A histidine, ringed by binder side chains, lay at the heart of this site on the HPF/RaiA family ribosome-associated protein from Skermanella. It stood just ahead of a strand that offered backbone hydrogen bonds, with helices close by.

Target sequence: MIKIEITLSTARLNADRAWDDQFDPVDYAHKLEGRLRPRLEHVVVRTTALGHDHNVDIILPDKAADRQDMTDMLARRIVEAVRSFHQEAPGTVSRLPPRRFQGTG

The starting binder was a 125-residue nanobody: QVQLVESGGGSVQAGGSLRLSCAASGNTFSLIYVGWFRQGPGKEREGVASIDFLLDSTYYTDSVKGRFTISQDNAKNTIYLQMNSLKPEDTAMYFCAGRGFGTSYSSGLGSMRYWGRGTQVTVSS

Computed backbone of the complex, before any changes:
Amino acid sequence: MIKIEITLSTARLNADRAWDDQFDPVDYAHKLEGRLRPRLEHVVVRTTALGHDHNVDIILPDKAADRQDMTDMLARRIVEAVRSFHQEAPGTVSRLPPRRFQGTG
Amino acid sequence: QVQLVESGGGSVQAGGSLRLSCAASGNTFSLIYVGWFRQGPGKEREGVASIDFLLDSTYYTDSVKGRFTISQDNAKNTIYLQMNSLKPEDTAMYFCAGRGFGTSYSSGLGSMRYWGRGTQVTVSS
């Protein structure tokens, strides 16, 4: 069974977004996972606040033939799907509540 | 496998500009991100700028924001670092580096980090 584990950095996820227009990372991961599952078996999407690295791991069965070719095919599918989802994310993914308290002191 | 080859380093006076190139070859669609690290004299290696292929975004360390621009040319499989308003503290060996998709069998995850050999940038007062 092919397993795919995607870990997204929340810092990179929101790098280009305004402080009051930040994607909710939990909702982002949930919806991206739902987008990927019709095409990919056993995909899990997580987020991390630690660091600026994404990680994508493709776990192949021990007996899979042409393991490098299979990894290359899956990598192409993953990149294409994630980029397509990210382009749609502004209209799809919930936002974190804005931070509003600093001016009332 | 991905190979990364840097070019474009050299000497320049403070306030000047340089453009570094990183030619990528091999299975480049397997990259999650690619970017530039640098190591100055007596210092630890630090990240400078990167392109995130998964989210199609960029990152810059604070000390170079507004002065350096990372970009790519997909037709040439090349990424660039345009360095403007250079300062003596930018003097360093600059490395192109990336992280690719890992394959995990029974032994765990295999995210591979790829490094170029580096290109020297020297900024004189």

Numbering is sequential along each chain and follows no antibody scheme. The binder's CDR1 and CDR2 loops met the histidine, target His54, while CDR3 ran along the strand. All structures and binding effects were computed, not measured, and may be mistaken.

## Candidate 1: Phe101→Ile

Phe101→Ile in CDR3 seemed to enhance predicted affinity. The phenylalanine had lain between target strand residues Val56 and Ile58 and helix residues Ala75, Ile78 and Val79. Isoleucine kept Val56, Ile58 and Ala75. Elsewhere, binder Thr103 reached target Ile58 and binder Ser111 bonded to target Asp57, while binder Tyr105 left target Arg67. A smaller hydrophobic group may have let the loop settle against the strand. This became the baseline.

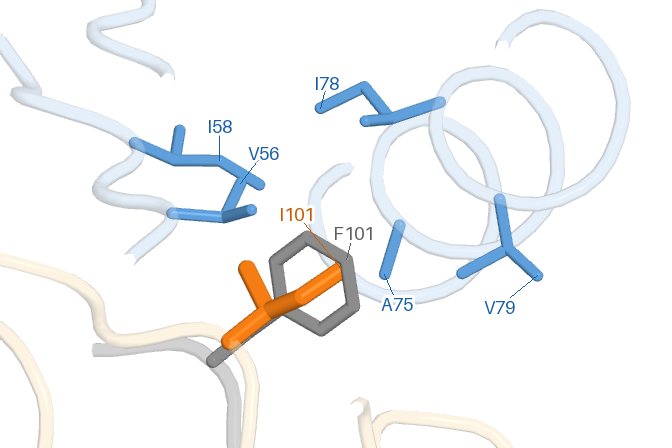
Phe101→Ile, with the old side chain gray, the new one orange, and target Val56, Ile58, Ala75, Ile78 and Val79 blue. Here and below, any dashes link polar atoms that lie close in one sampled model; the description keeps to bonds found in a majority of the models.

## Candidate 2: Gly102→Pro

The binder was changed by Gly102→Pro, and predicted binding suffered. This CDR3 glycine had formed backbone hydrogen bonds with target Val56 and Ile58, whereas proline only grazed target Val56 and Thr71. Proline lacks an amide hydrogen and restricts the backbone, which probably spoiled the strand pairing. Glycine stayed.

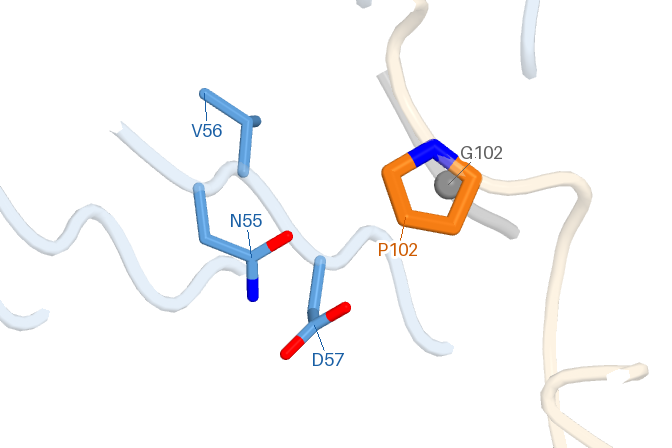
Gly102→Pro beside target Asn55, Val56 and Asp57.

## Candidate 3: Phe53→Ile

The prediction was that Phe53→Ile in CDR2 strengthened binding. Either residue made a backbone hydrogen bond to target Arg83, so the local contacts did not explain the gain. Binder Asn27 picked up a bond to target Asp72 and binder Thr103 met target Leu60, while binder Tyr33 and Ser50 lost their bonds to the target. Ile53 was carried forward.

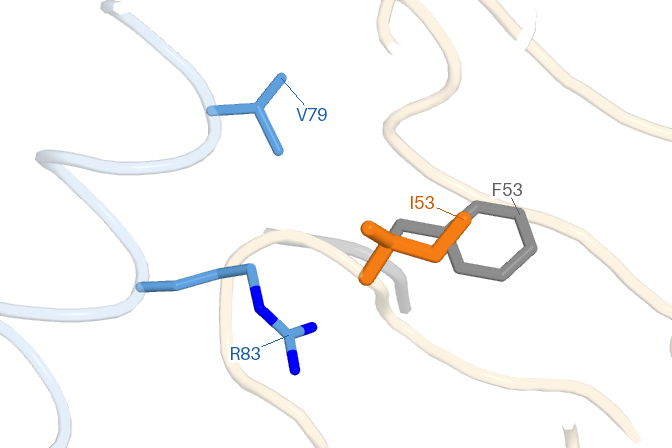
Phe53→Ile near target Val79 and Arg83.

## Candidate 4: Tyr105→Ser

Computed affinity following Tyr105→Ser turned out lower. In the baseline, this CDR3 tyrosine rested against target Leu60, Asp62, Lys63 and Asp66 and hydrogen-bonded to Asp66. Serine merely brushed target Ile59, Leu60 and Asp62. It retained a hydroxyl but apparently lacked the reach and surface of the ring, and it was not kept.

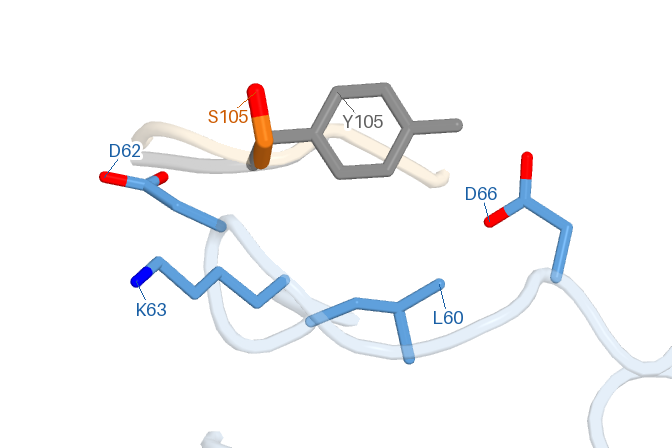
Tyr105→Ser with target Leu60, Asp62, Lys63 and Asp66.

## Candidate 5: Leu55→Phe, Gly100→Ala, Gly102→Arg

The modelled affinity conferred by Leu55→Phe, Gly100→Ala and Gly102→Arg exceeded that of the baseline. In CDR2, Phe55 kept the leucine's contacts with target Arg12, Leu13, His54 and His86 and extended to Leu8. In CDR3, Arg102 preserved the backbone pairing and added a salt bridge to target Asp57, while Ala100, like the glycine, found no lasting partner. Fuller packing and complementary charge were both plausible causes, but no mutation was isolated. All three entered the baseline.

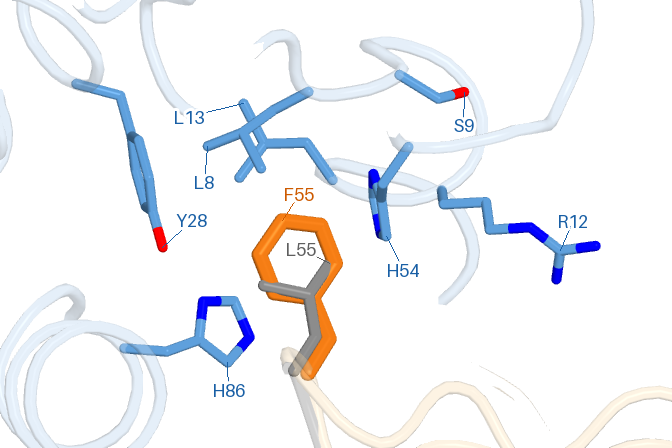
Leu55→Phe among target Leu8, Arg12, Leu13, His54 and His86.

## Candidate 6: Phe29→Ala

Phe29→Ala in CDR1 seemed to leave predicted affinity about intact. Alanine touched target Arg76 as phenylalanine had, which suggested that the ring added little there. The baseline kept Phe29.

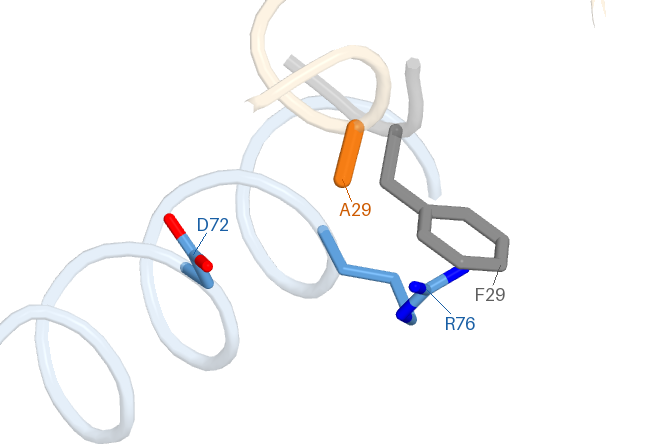
Phe29→Ala beside target Asp72 and Arg76.

## Candidate 7: Leu54→His

CDR2 was changed by Leu54→His, and a large predicted impairment followed. The binder's leucine had nestled against target His54, Val79 and Val82. The mutant could not be placed reliably on the target, so its contacts remained unknown. A polar ring may have been a poor match for the valines. Leucine was retained.

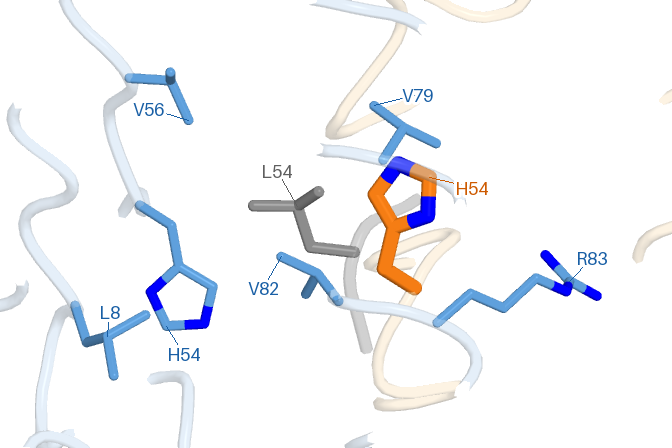
Binder Leu54→His with target Leu8, His54, Val56, Val79, Val82 and Arg83.

## Candidate 8: Phe55→Ile, Arg102→Gly, Ser107→Asp

Together, Phe55→Ile, Arg102→Gly and Ser107→Asp were predicted to weaken binding. Ile55 lost target Leu8 and His54, and Gly102 kept the backbone pairing but gave up the salt bridge to target Asp57. Asp107 in CDR3 stayed at the margin, near target Ile59. The lost packing and charge pairing could each have mattered, though their shares could not be separated. None of these was adopted.

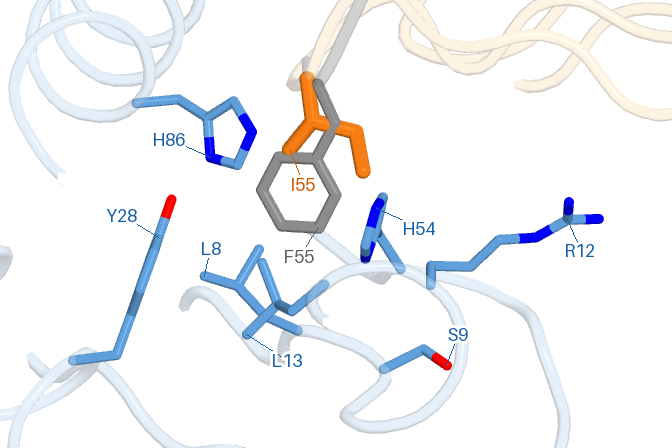
Phe55→Ile among target Leu8, Arg12, Leu13, His54 and His86.

## Candidate 9: Ile53→Pro

After Ile53→Pro, computed affinity came out far lower. The backbone hydrogen bond to target Arg83 survived, and although binder Arg99 lost its bond to target Asn55, new contacts appeared at target Asn55 and Arg12. These shifts did not account for so large a drop; proline may have strained CDR2. Ile53 remained.

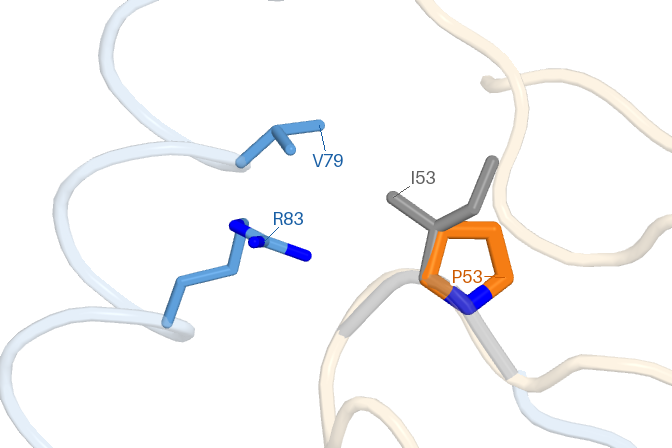
Ile53→Pro near target Val79 and Arg83.

## Candidate 10: Phe29→Leu

With Phe29→Leu, predicted affinity trailed that of the baseline. Leucine lay against target Arg76 just as phenylalanine had. The contacts offered no explanation, and lost bulk was an unlikely one because alanine had been tolerated. The mutation was dropped.

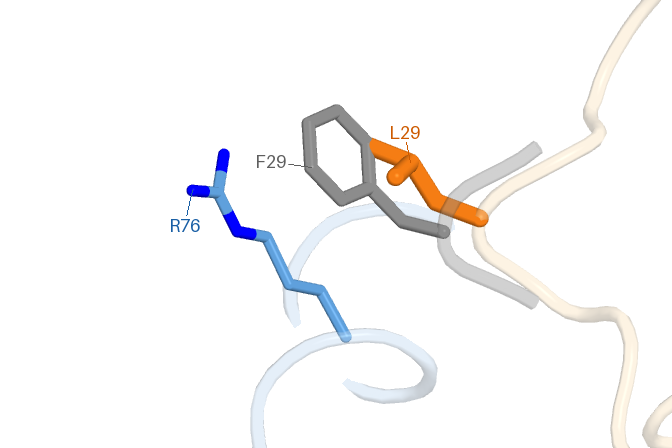
Phe29→Leu beside target Arg76.

## Candidate 11: Leu54→Pro

Leu54→Pro appeared to diminish modelled affinity sharply. Proline still met target Val79 and Val82 but no longer reached target His54, which also lost its contact with binder Ile32 and its hydrogen bond with binder Asp52. Binder Phe55 traded target Arg12 for Val82. Proline probably reshaped the loop and loosened the whole cluster around the histidine. The baseline stood.

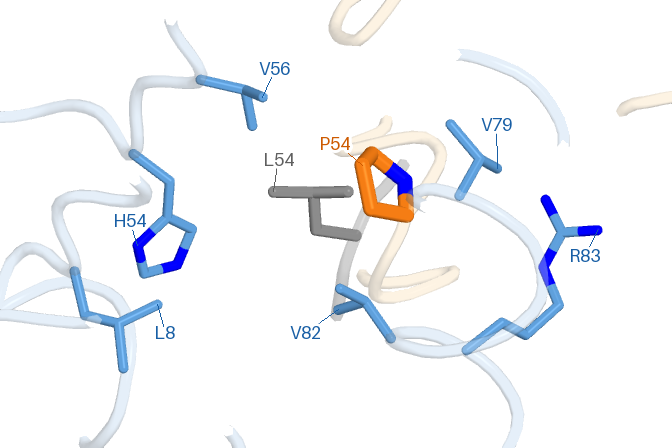
Binder Leu54→Pro with target His54, Val79, Val82 and their neighbours.

## Candidate 12: Ser50→Arg, Ile53→Leu, Arg99→Tyr

The binder received Ser50→Arg, Ile53→Leu and Arg99→Tyr. What followed was a severe loss of predicted binding. Arg50 in CDR2 bonded to the backbone of target His52 and formed a salt bridge with target Asp53, but brought its positive charge close to target Arg12. Leu53 kept the backbone bond to target Arg83.

In CDR3, Arg99 had lain along target Asp53 and hydrogen-bonded to target Asn55 and the His54 backbone; tyrosine kept only the Asn55 bond. Charge repulsion and the loss of Arg99 were both possible causes, and the set was discarded.

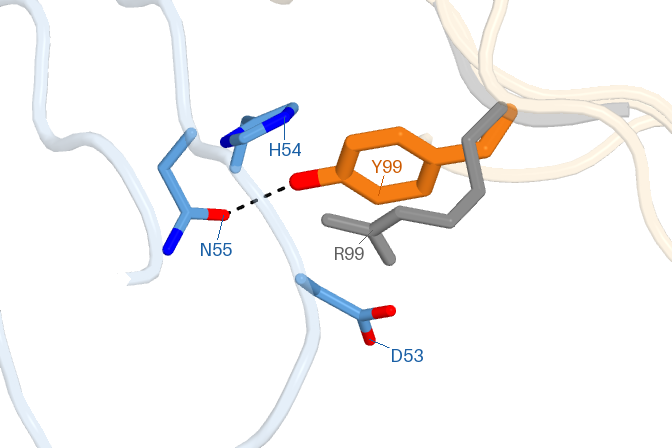
Arg99→Tyr against target Asp53, His54 and Asn55.

## Candidate 13: Ser50→Asn

Ser50→Asn was computed to weaken binding. Serine had scarcely reached target Arg12, whereas asparagine hydrogen-bonded to it, so the contacts did not explain the decline. In general, a new hydrogen bond need not repay the cost of stripping water from its partners. Serine stayed.

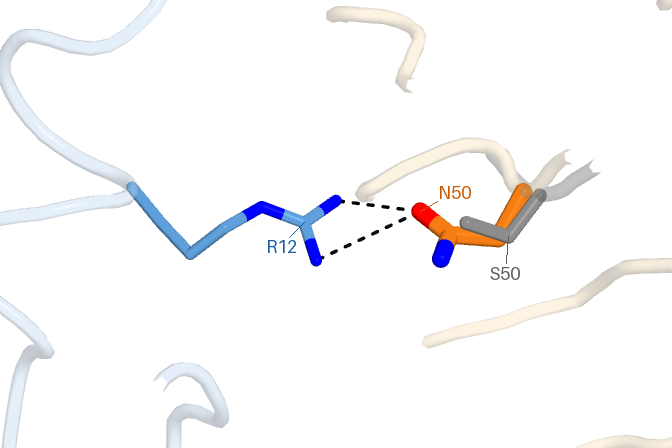
Ser50→Asn beside target Arg12.

## Candidate 14: Arg99→Gly

Predicted affinity following Arg99→Gly turned out much lower. Glycine kept none of the arginine's hold on target Asp53, His54 and Asn55. Further along CDR3, Ile101 lost target Ile78, and Thr103 and Ser104 lost target Leu60, although new contacts formed at target Asp53 and Ile59. The arginine probably both gripped the target and positioned the loop, and it was retained.

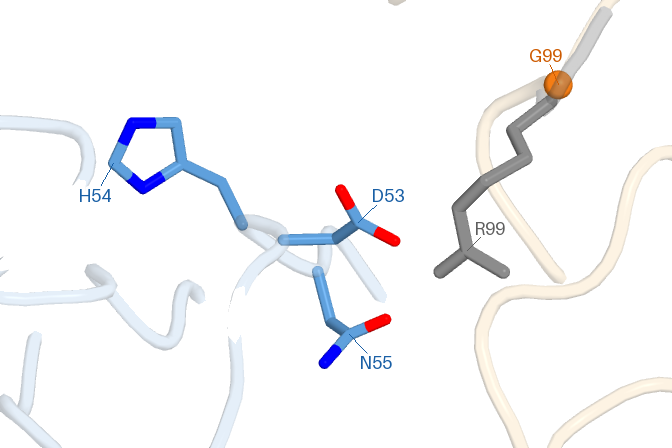
Arg99→Gly against target Asp53, His54 and Asn55.

## Candidate 15: Phe29→Tyr

The affinity expected from Phe29→Tyr roughly equalled that of the baseline. The ring still leaned on target Arg76, and the added hydroxyl made no new bond to the target. Phe29 was left in place.

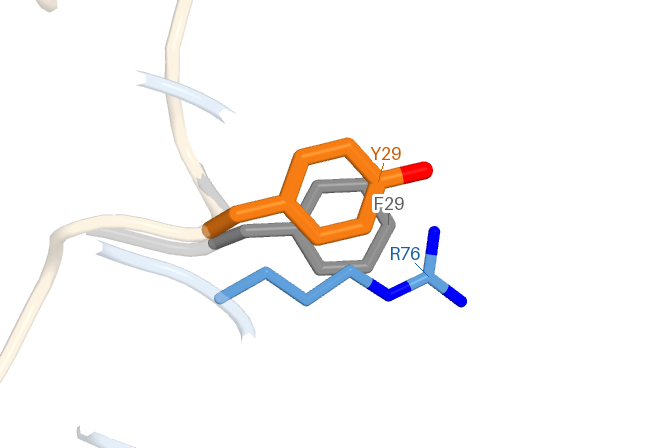
Phe29→Tyr beside target Arg76.

## Candidate 16: Phe55→His

Phe55→His seemed to reduce computed affinity. The binder's histidine stayed against target Leu13, His54 and His86 and gained hydrogen bonds to target Tyr28 and His54, but lost Leu8 and Arg12. This pocket apparently valued broad nonpolar contact above added polar bonds. Phenylalanine was kept.

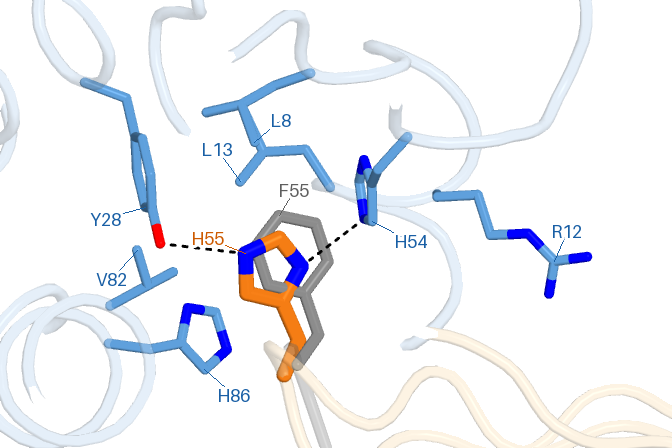
Phe55→His among target Leu8, Arg12, Leu13, Tyr28, His54 and His86.

## Candidate 17: Ile32→Val, Ser50→Thr, Phe55→Leu

The binder was altered by Ile32→Val, Ser50→Thr and Phe55→Leu, and modelled binding fell steeply. Ile32 in CDR1 had fitted against target His54 and Val56, which the shorter valine only skimmed. Leu55 fell short of target Leu8, and Thr50 remained marginal at target Arg12. Binder Arg99 also lost its bond to the target His54 backbone. Thinner packing around that histidine may have been responsible, though no single mutation could be blamed. The baseline was unchanged.

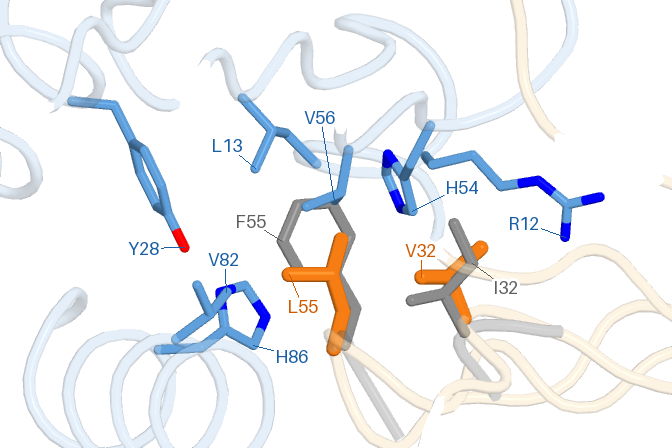
Phe55→Leu and Ile32→Val with target Arg12, Leu13, His54, Val56 and His86.

## Candidate 18: Arg102→Asp

The prediction for Arg102→Asp was greatly weakened binding. The salt bridge to target Asp57 vanished, as did the backbone bonds to target Val56 and Ile58, leaving only glancing contact. Binder Ser104 also came unpaired from target Ile58 and Leu60. Since glycine had supported the pairing without a side chain, repulsion from Asp57 was a likelier cause than the missing arginine alone. Arg102 stayed.

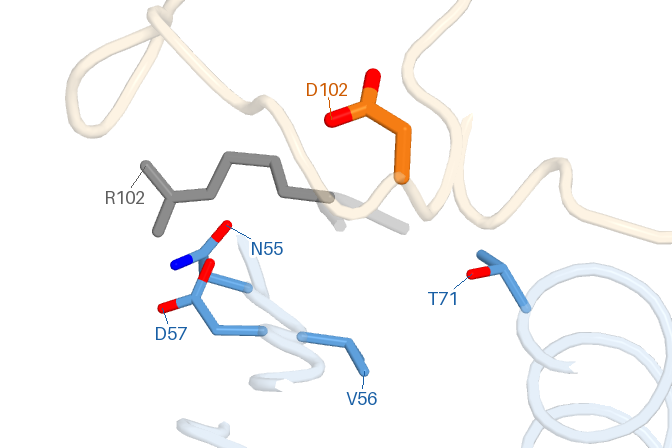
Arg102→Asp near target Asn55, Val56, Asp57 and Thr71.

## Candidate 19: Ile32→Tyr, Thr103→Gly, Tyr105→Thr

The predicted affinity conferred by Ile32→Tyr, Thr103→Gly and Tyr105→Thr fell below that of the baseline. Tyr32 kept target His54 and Val56 and added a bond to the Val56 backbone. Gly103 and Thr105, however, only grazed target Leu60, and the hold on target Lys63 and Asp66 was gone. Binder Arg102 lost its backbone pairing too. The decline was consistent with the earlier removal of Tyr105, though the other mutations may have contributed. None was carried forward.

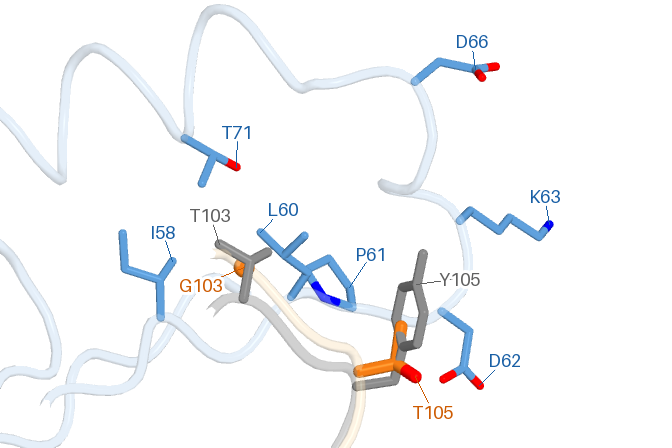
Tyr105→Thr and Thr103→Gly with target Ile58, Leu60, Asp62, Lys63, Asp66 and Thr71.

## What the predictions favored

The best design was candidate 5, which carried Phe53→Ile, Leu55→Phe, Gly100→Ala, Phe101→Ile and Gly102→Arg and was predicted to bind far better than the starting nanobody.

Final sequence: QVQLVESGGGSVQAGGSLRLSCAASGNTFSLIYVGWFRQGPGKEREGVASIDILFDSTYYTDSVKGRFTISQDNAKNTIYLQMNSLKPEDTAMYFCAGRAIRTSYSSGLGSMRYWGRGTQVTVSS

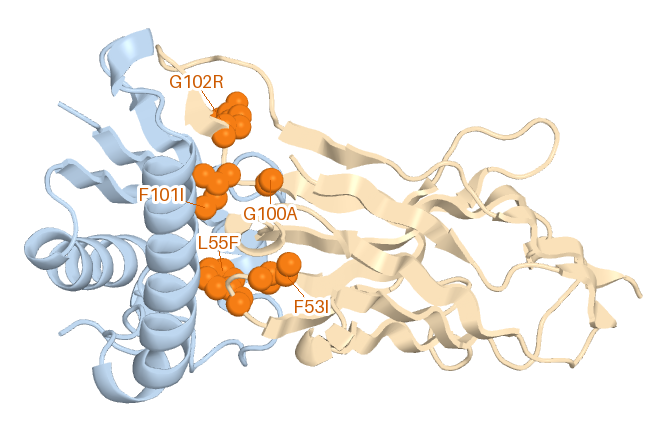
The final complex, with the target pale blue, the binder pale orange and the side chains that differ from the start as orange spheres.

The predictions favored a CDR3 paired with the target strand from Val56 to Leu60 through the backbones of binder residues 102 and 104. Along that loop, they preferred arginine at 99 to hold target Asp53 through Asn55, a compact hydrophobic isoleucine at 101 between strand and helix, and tyrosine at 105 to reach target Asp66. Arginine at 102 complemented target Asp57, although its advantage over glycine was seen only alongside other mutations.

Around target His54, they favored nonpolar packing from binder Leu54 and Phe55, probably helped by Ile32, with a hydrogen bond from binder Asp52. Isoleucine did best at binder position 53 for unclear reasons, and no candidate that altered binder Phe29 or Ser50 brought a gain.

The changes to avoid on the binder, by these predictions, were proline at 53, 54 or 102, histidine at 54 or 55, a negative charge facing target Asp57, and small side chains in place of Arg99 or Tyr105.